Interviewer: The target is a PadR family transcriptional regulator from Saliphagus: MADLTGFQRDLLFVLSGMGTPSGSELMSEVEQSQDRPVLHGRLYSNLDELVEAGYIEKGELDGRTNYYALTDEGYEKLRARHEWEQEHLEARPAADAE

The starting antibody Fv, numbered sequentially along each chain, is: VH: QVQLQESGPGLVAPSQSLSITCTVSGFSLTENHVNWVRQPPGKGLEWLGMIRFNGRTAYNSALKSRLSISKDNSKSQVFLKMNSLHTDDTARYYCARRFPMALAYWGQGTTLTVSS VL: DIVLTQSPASLSASVGETVTITCRASGNIINILAWYQQKQGKSPQLLVYYASNLADGVPSRFSGSGSGTQYSLKINSLQPEDFGSYYCQHSSSKSVTFGGGTKLEIK

Co-folded model of the target and the binder:
Amino acid sequence: MADLTGFQRDLLFVLSGMGTPSGSELMSEVEQSQDRPVLHGRLYSNLDELVEAGYIEKGELDGRTNYYALTDEGYEKLRARHEWEQEHLEARPAADAE
Amino acid sequence: QVQLQESGPGLVAPSQSLSITCTVSGFSLTENHVNWVRQPPGKGLEWLGMIRFNGRTAYNSALKSRLSISKDNSKSQVFLKMNSLHTDDTARYYCARRFPMALAYWGQGTTLTVSS
Amino acid sequence: DIVLTQSPASLSASVGETVTITCRASGNIINILAWYQQKQGKSPQLLVYYASNLADGVPSRFSGSGSGTQYSLKINSLQPEDFGSYYCQHSSSKSVTFGGGTKLEIK
């Protein structure tokens, strides 16, 4: 549950459904998911932080394009967050148990 | 035109050290990860380690104490060093360019025989 | 570390048959699974990455599938050039693991 920003967590969740996109493909999907534009500088600086943390793998797809892929460690971050969210939602008092 | 080519000593005595060079072309070592894999005669593939685009390494935990991977970006060369050789280290040694979580481009491999 | 168990270890089939090779992981590998073909005396060649994506130049008679801990490589309508050994592979950020291999022989 960690030290990720909300935007970084969103990047990991979007990436988890995409396999091995390019940065531009990931950017498009994030913009669709959030229904708002995303600045290039914001995207790539946050991707680089996630690469340094070991949650995303970055490499060269071809001479012009990098790929990004969720790591096992990145997935475990998401799974831990999801379980934490479920625990809190399930702890919600039943409004109409009667 | 991605190419990788391994070159090594061929025959080495037990307890000595191995040094293999992977020379690459068609891609930059500052943008790509390179992995080392070996295959004993008639057996399966065993990952040895990798060096990432930024120079950070990772190793097979069973072999880590004996392995060292380094590179020279300007010469397009990656180096595998393995100490304290046994006859069980007899294998074909490959270098490969990492592709999204896989290994898409492999060298032809070089055979190492460890024999007294 | 993840352990990959391939089955069968060997398989005999005729040209034109369809075969399936399986790979079981010791834990959830979230589709981070590749398949390789290795012909006798040659380097491995990537067939499939990320469980189901065909690598460039791989014939469409090859397909990968699966999720979680269970993955398969299917080869439709075997051709003479398809005989050889097949390996599955998983990567984490810090390691790479191969399955034990499946030798596909002509019947």

Designer: Every structure and outcome here is computed rather than measured.

Interviewer: What happens with heavy-chain H to G at position 33 in CDR-H1, plus light-chain S to G at position 91 in CDR-L3?

Designer: The variant comes out far behind in the prediction, so the template, our best design so far, remains the starting one. Heavy-chain H33 hydrogen-bonds to the backbone of target K58, while light-chain S91 only grazes target D72. With both side chains removed, the antibody has no reliable placement. The missing bond or looser loops could be responsible.

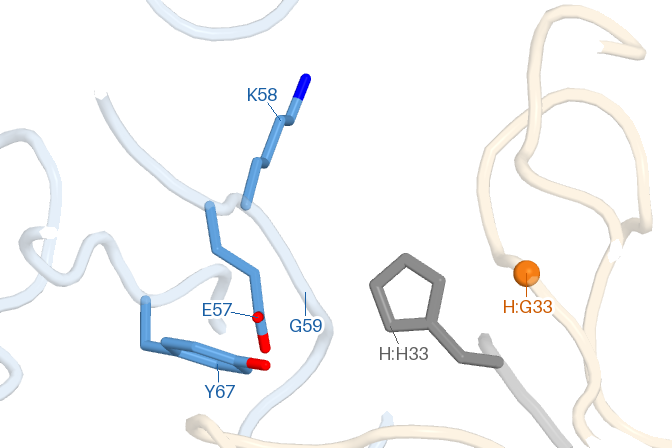
Heavy-chain H to G at position 33, with the old side chain gray, the new residue orange, and target E57, K58, G59 and Y67 blue. Each close-up shows one of several predicted models, with close polar atoms joined by dashes; only those that persist from model to model count as bonds in the text.

Interviewer: And heavy-chain E to N at position 31 in CDR-H1, with light-chain Y to H at position 50 in CDR-L2?

Designer: The predicted effect is neutral, and neither swap is kept. Heavy-chain N31 still rests against target E60 and retains the hydrogen bond between their backbones, which needs no particular side chain. Light-chain H50 keeps the tyrosine's contact with target G19 but loses T20.

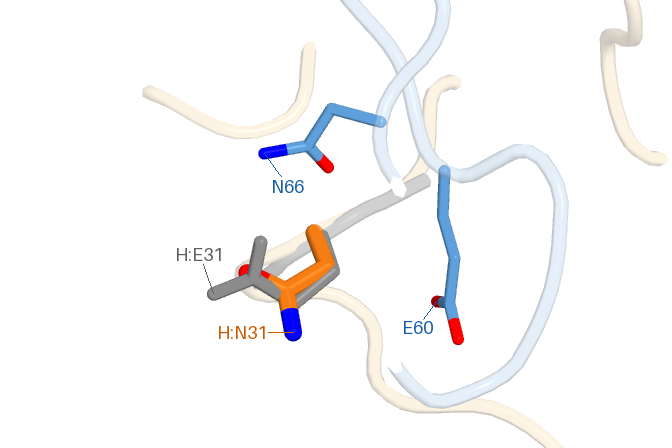
Heavy-chain E to N at position 31, with target E60 and N66.

Interviewer: What about light-chain I to S at position 30, in CDR-L1?

Designer: That is expected to reduce affinity sharply. The isoleucine lies against target Y75, on a helix, and with serine no convincing complex emerges. A small polar group is probably a poor substitute for a hydrophobic surface beside that ring.

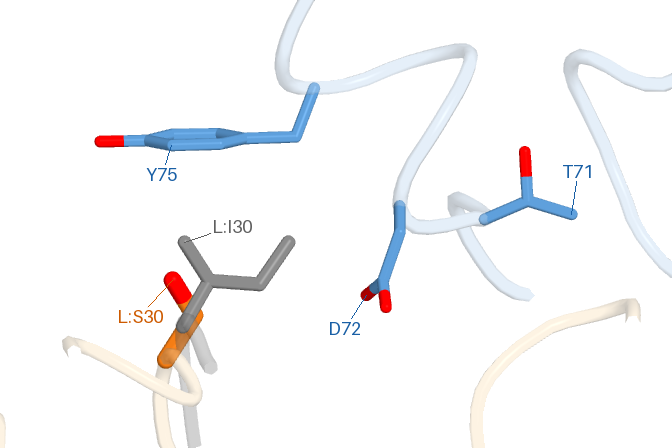
Light-chain I to S at position 30, with target T71, D72 and Y75.

Interviewer: How does heavy-chain R to K at position 98, in CDR-H3, fare?

Designer: It is predicted to bind far more weakly. The arginine both lies against target E57 and forms a salt bridge with it. Lysine preserves the charge, yet the binding mode becomes uncertain, suggesting that arginine's reach or its flat, hydrogen-bonding tip matters too.

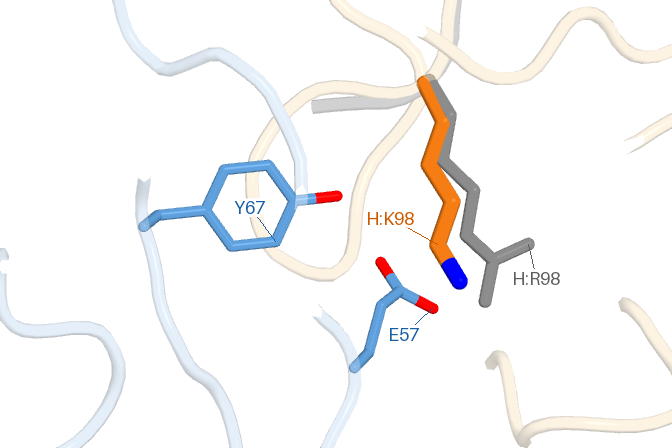
Heavy-chain R to K at position 98, overlaid on the template's pose, with target E57 and Y67.

Interviewer: Take heavy-chain P to Y at position 100 in CDR-H3, with light-chain I to E at position 32 in CDR-L1.

Designer: The predicted effect is strongly negative. Heavy-chain P100 nestles against target T20 and Y67, and light-chain I32 skims target L70 and D72. The variant cannot be placed with confidence. Tyrosine may be too bulky, or glutamate may repel target D72, but the pairing leaves that open.

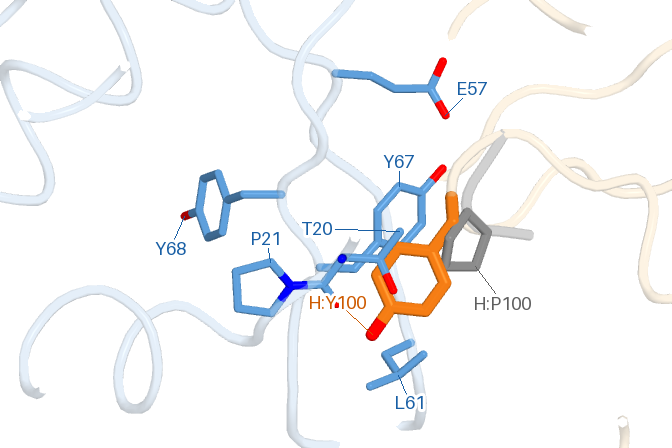
Heavy-chain P to Y at position 100, overlaid on the template's pose, with target residues including T20, L61 and Y67.

Interviewer: What about heavy-chain R to L at position 56 in CDR-H2, alongside light-chain Y to F at position 50?

Designer: This one comes out behind in the prediction. Heavy-chain R56 forms a salt bridge with target E52, whereas the uncharged leucine finds no lasting partner. Light-chain F50 touches target G19 but no longer T20. Since the variant with histidine there loses T20 at no apparent cost, the salt bridge is the likelier cause.

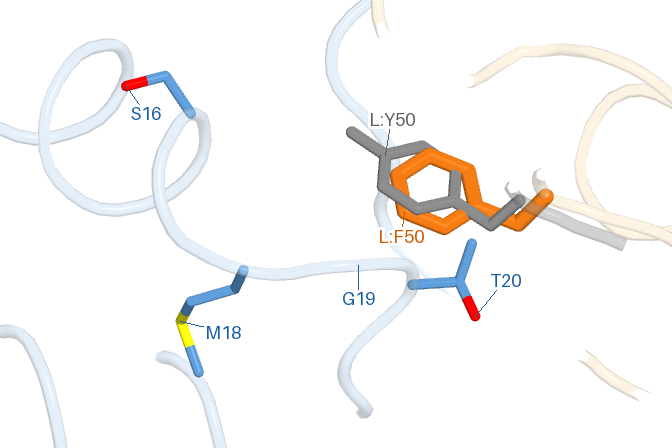
Light-chain Y to F at position 50, with target S16, M18, G19 and T20.

Interviewer: And light-chain S to W at position 93, in CDR-L3?

Designer: Much weaker binding is predicted. The serine sits against target T71 and hydrogen-bonds to E73. With tryptophan there is no dependable arrangement, plausibly because its large ring system cannot fit where this target loop meets a helix.

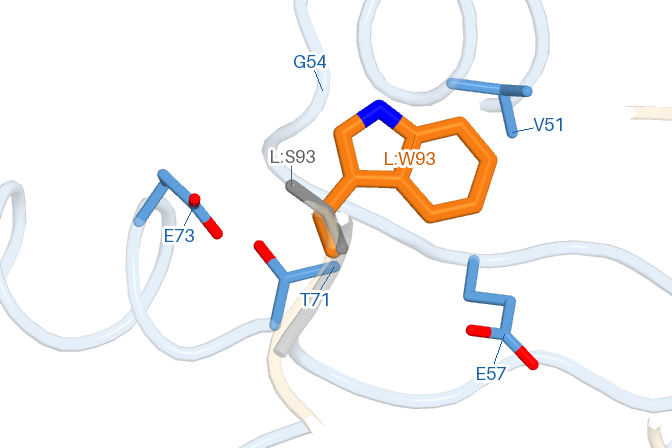
Light-chain S to W at position 93, with target residues including G54, T71 and E73.

Interviewer: What does heavy-chain H to K at position 33 do?

Designer: It falls far behind in the prediction. Replacing the histidine that bonds to the backbone of target K58 is enough by itself to leave the docking unresolved. Lysine can donate hydrogen bonds too, but its long, charged chain presumably cannot reproduce the geometry of the compact ring.

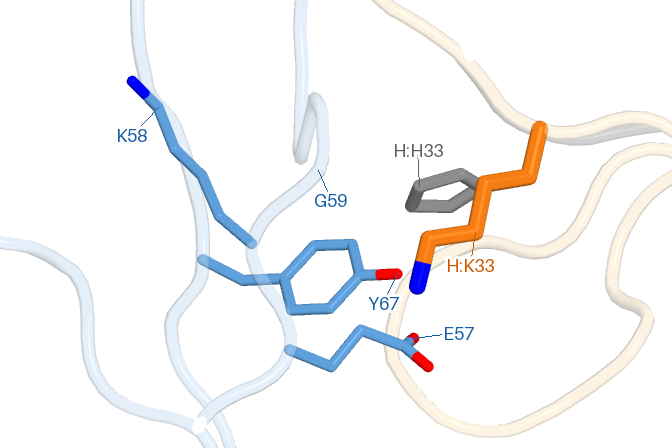
Heavy-chain H to K at position 33, overlaid on the template's pose, with target E57, K58, G59 and Y67.

Interviewer: How about heavy-chain N to S at position 32 in CDR-H1, with light-chain Y to R at position 50?

Designer: Together they are expected to reduce affinity greatly. Heavy-chain N32 hydrogen-bonds to target E60, and light-chain Y50 covers target G19 and T20. The variant has no trustworthy pose. Serine might fall short of E60, and arginine might suit that patch less than a ring does, but neither effect is isolated.

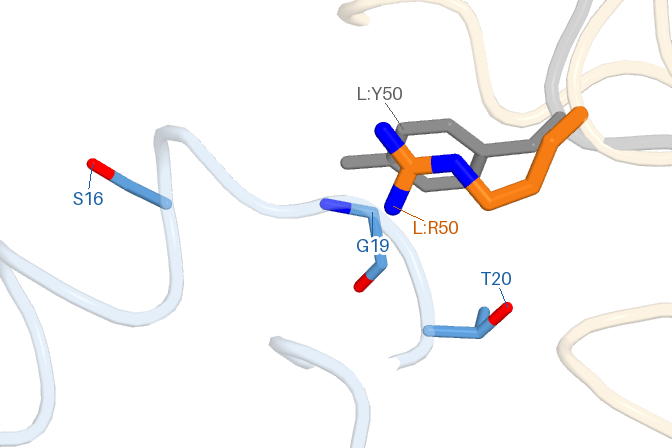
Light-chain Y to R at position 50, with target S16, G19 and T20.

Interviewer: And light-chain K to N at position 94, in CDR-L3?

Designer: Predicted binding is about the same, so the template stays. The lysine only brushes target E73, and asparagine makes no consistent contact. Those opposite charges apparently contribute little.

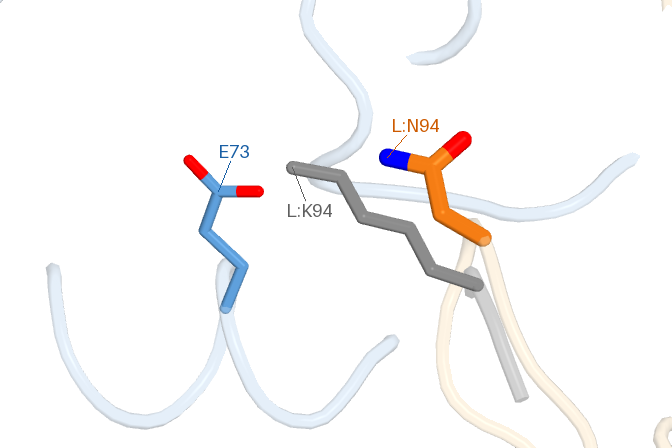
Light-chain K to N at position 94, with target E73.

Interviewer: What about light-chain Y to W at position 49, in the framework?

Designer: It comes out level in the prediction and is not kept. The larger ring turns a glancing touch on target T20 into real packing, and heavy-chain F53 gains contact with target V51. Extra contact evidently need not bring an advantage.

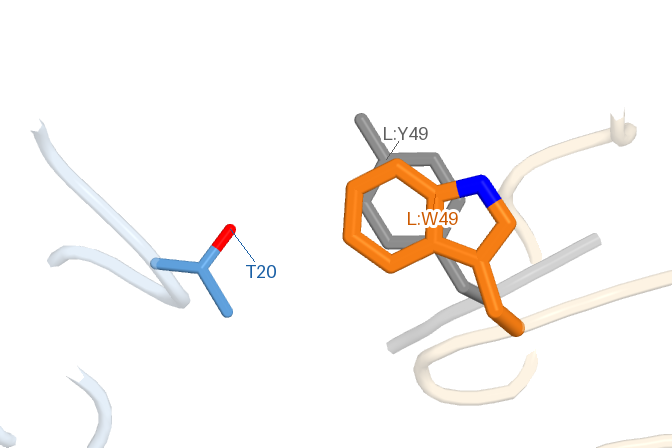
Light-chain Y to W at position 49, with target T20.

Interviewer: Consider two light-chain swaps in CDR-L3, S to T at position 92 and S to R at position 93.

Designer: Their predicted effect is large and negative. Light-chain S92 rests on target D72, while light-chain S93 engages target T71 and E73. Although arginine could complement the nearby acids, no clear binding mode remains. Crowding is plausible, as with tryptophan at position 93, but threonine may contribute.

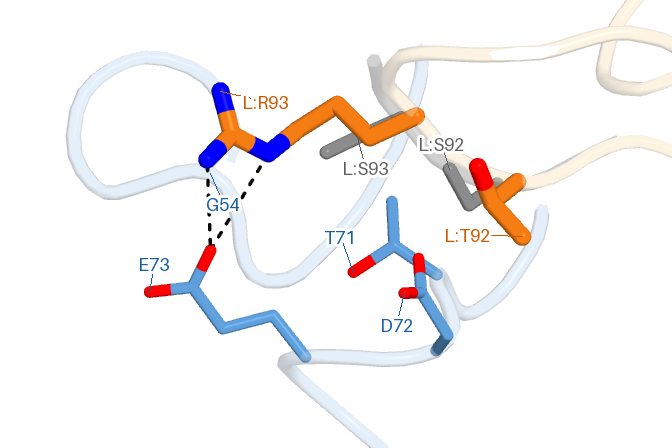
Light-chain S to T at position 92 and S to R at position 93, with target G54, T71, D72 and E73.

Interviewer: And heavy-chain N to T at position 32, with light-chain Y to F at position 50?

Designer: The variant is predicted to bind much more weakly. Its placement is too uncertain to follow the asparagine's bond to target E60 or the tyrosine's contacts with target G19 and T20. The earlier variant with light-chain F50 still docks, so suspicion falls on the short, branched threonine, without proof.

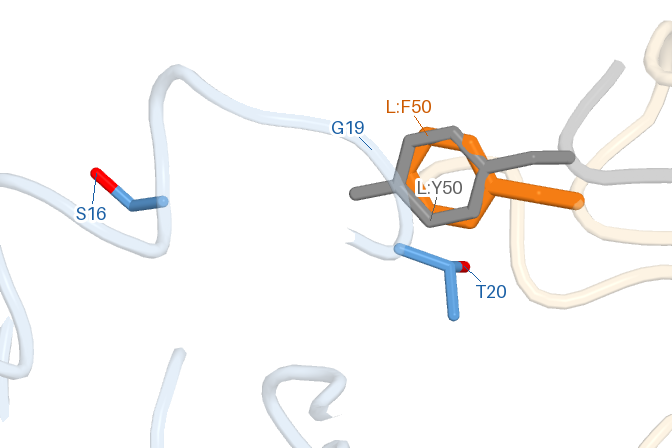
Light-chain Y to F at position 50, with target S16, G19 and T20.

Interviewer: What happens with light-chain S to G at position 93?

Designer: Little change in affinity is expected, and the template keeps serine. Glycine gives up the packing on target T71 but bonds to E73 through its own backbone, while heavy-chain F53 picks up target V51. Set beside tryptophan and arginine, this suggests that small size matters more than the hydroxyl.

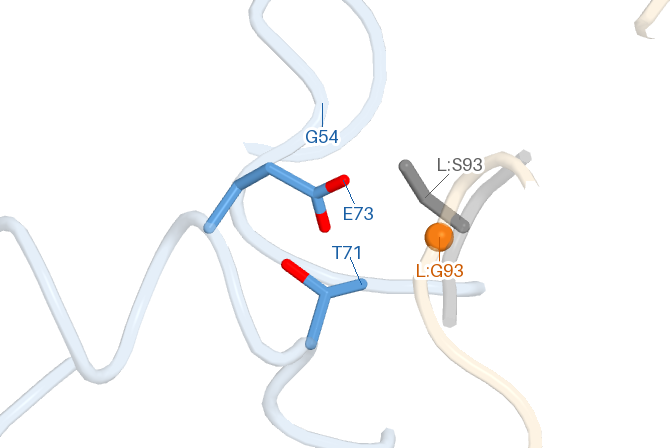
Light-chain S to G at position 93, with target G54, T71 and E73.

Interviewer: How does heavy-chain N to Y at position 32 fare?

Designer: The predicted effect is negative. Tyrosine leans on target G59 instead of bonding to E60, and the antibody shifts. Heavy-chain E31 and H33 lose their bonds to the target backbone, and heavy-chain P100 leaves target Y67. Heavy-chain F99 gains target T20, G59 and E60, which apparently does not compensate.

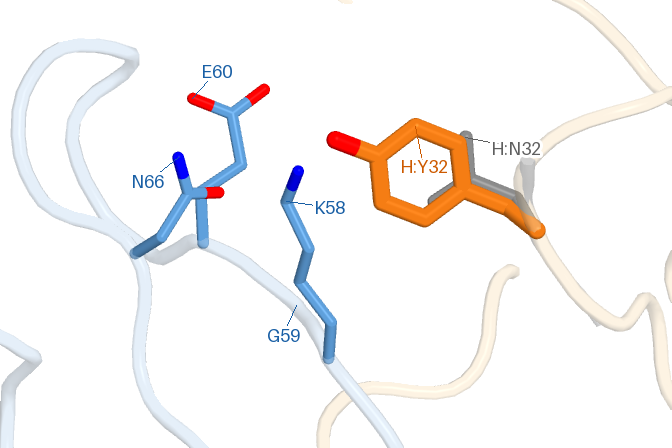
Heavy-chain N to Y at position 32, with the template overlaid on the new pose, beside target K58, G59, E60 and N66.

Interviewer: And heavy-chain N to H at position 32?

Designer: That is expected to reduce affinity. Histidine keeps a hydrogen bond to target E60 and also presses against it, and heavy-chain F99 makes the same gains as before. However, heavy-chain E31 and H33 again lose their bonds to the target backbone, and heavy-chain P100 loses target T20. A ring here seems to disturb its neighbours even when its own bond survives.

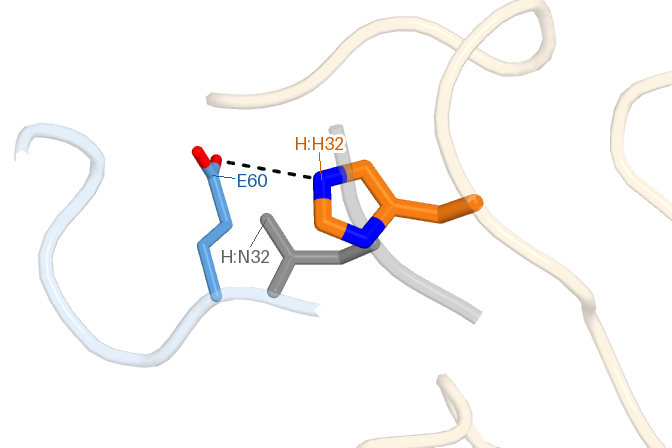
Heavy-chain N to H at position 32, with target E60.

Interviewer: What about light-chain I to Y at position 30, together with light-chain K to D at position 94?

Designer: This variant comes out ahead in the prediction and becomes the template, with both swaps. Where isoleucine meets only target Y75, tyrosine spreads across D72, Y75, E76 and R79 and hydrogen-bonds to E76. Light-chain I32 now packs against target D72 and Y75, and light-chain H90 against target D72. Meanwhile, light-chain D94 replaces lysine's faint touch on target E73 with a nearby like charge, normally unfavorable. The tyrosine's broad ring and polar tip therefore look like the source of the gain, though no variant tests it alone.

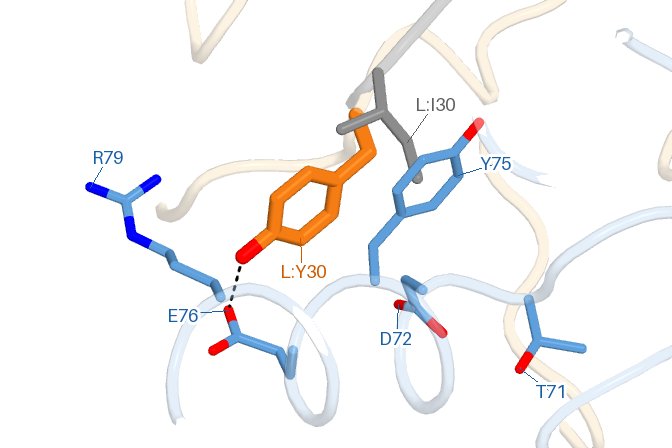
Light-chain I to Y at position 30, with target T71, D72, Y75, E76 and R79.

Interviewer: On that template, what does heavy-chain P to L at position 100 do?

Designer: It is predicted to bind more tightly, and the swap is kept. Leucine retains the contacts with target T20 and Y67 and adds a hydrogen bond from its backbone to Y67. Proline lacks a backbone NH, so supplying one while staying hydrophobic may explain the benefit. Tyrosine also has that NH, but its variant brings more bulk and a second swap. Elsewhere, heavy-chain F99 gains target Y67, and light-chain Y30 loses target R79.

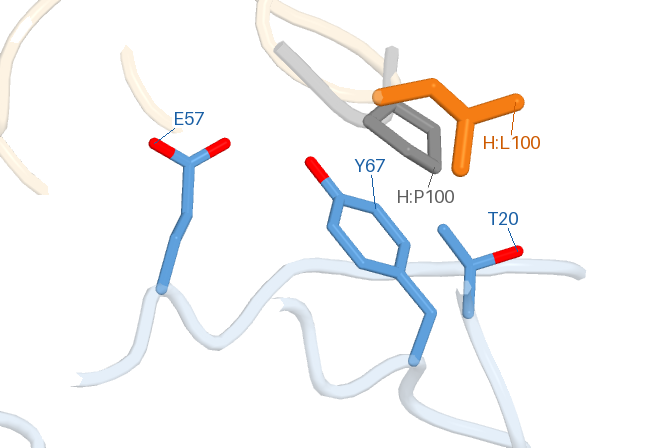
Heavy-chain P to L at position 100, with target T20, E57 and Y67.

Interviewer: Which design is best overall?

Designer: The one carrying heavy-chain L100 with light-chain Y30 and D94. It comes out far ahead of the start in the prediction, with a confidently modelled interface: VH: QVQLQESGPGLVAPSQSLSITCTVSGFSLTENHVNWVRQPPGKGLEWLGMIRFNGRTAYNSALKSRLSISKDNSKSQVFLKMNSLHTDDTARYYCARRFLMALAYWGQGTTLTVSS VL: DIVLTQSPASLSASVGETVTITCRASGNIYNILAWYQQKQGKSPQLLVYYASNLADGVPSRFSGSGSGTQYSLKINSLQPEDFGSYYCQHSSSDSVTFGGGTKLEIK

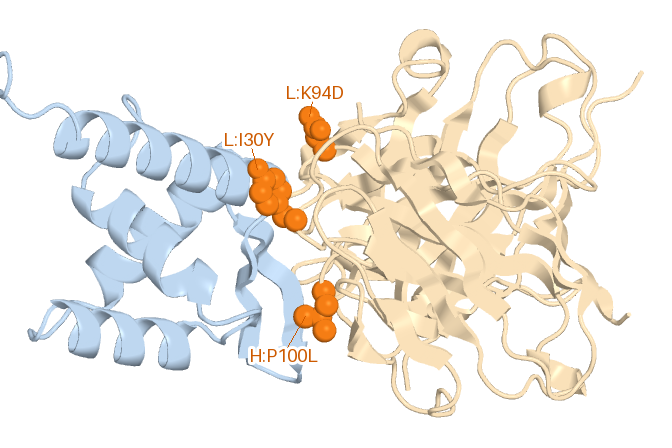
The whole final complex, with the target pale blue, the binder pale orange and the side chains that differ from the start as orange spheres.

Interviewer: So what does this target want from a binder?

Designer: Along the target strand from E57 to L61, the predictions favor precise polar partners: heavy-chain R98 for E57, H33 for the K58 backbone and N32 for E60. Heavy-chain position 31 bonds through its backbone and seems more tolerant. Heavy-chain R56 appears worth keeping for target E52, while heavy-chain F99 and L100 supply hydrophobic cover around target T20, L61 and Y67.

On the helix around target Y75, they favor a substantial side chain at light-chain position 30, with tyrosine in the best design, supported by light-chain I32 and H90 at target D72. Light-chain position 93 does best when small, whereas light-chain positions 49 and 94 seem to allow some freedom.

They disfavor serine at light-chain position 30, bulk at light-chain position 93, rings at heavy-chain position 32, and lysine in place of heavy-chain H33 or R98. Even on this acidic surface, a positive charge appears to be no substitute for the shape that fits.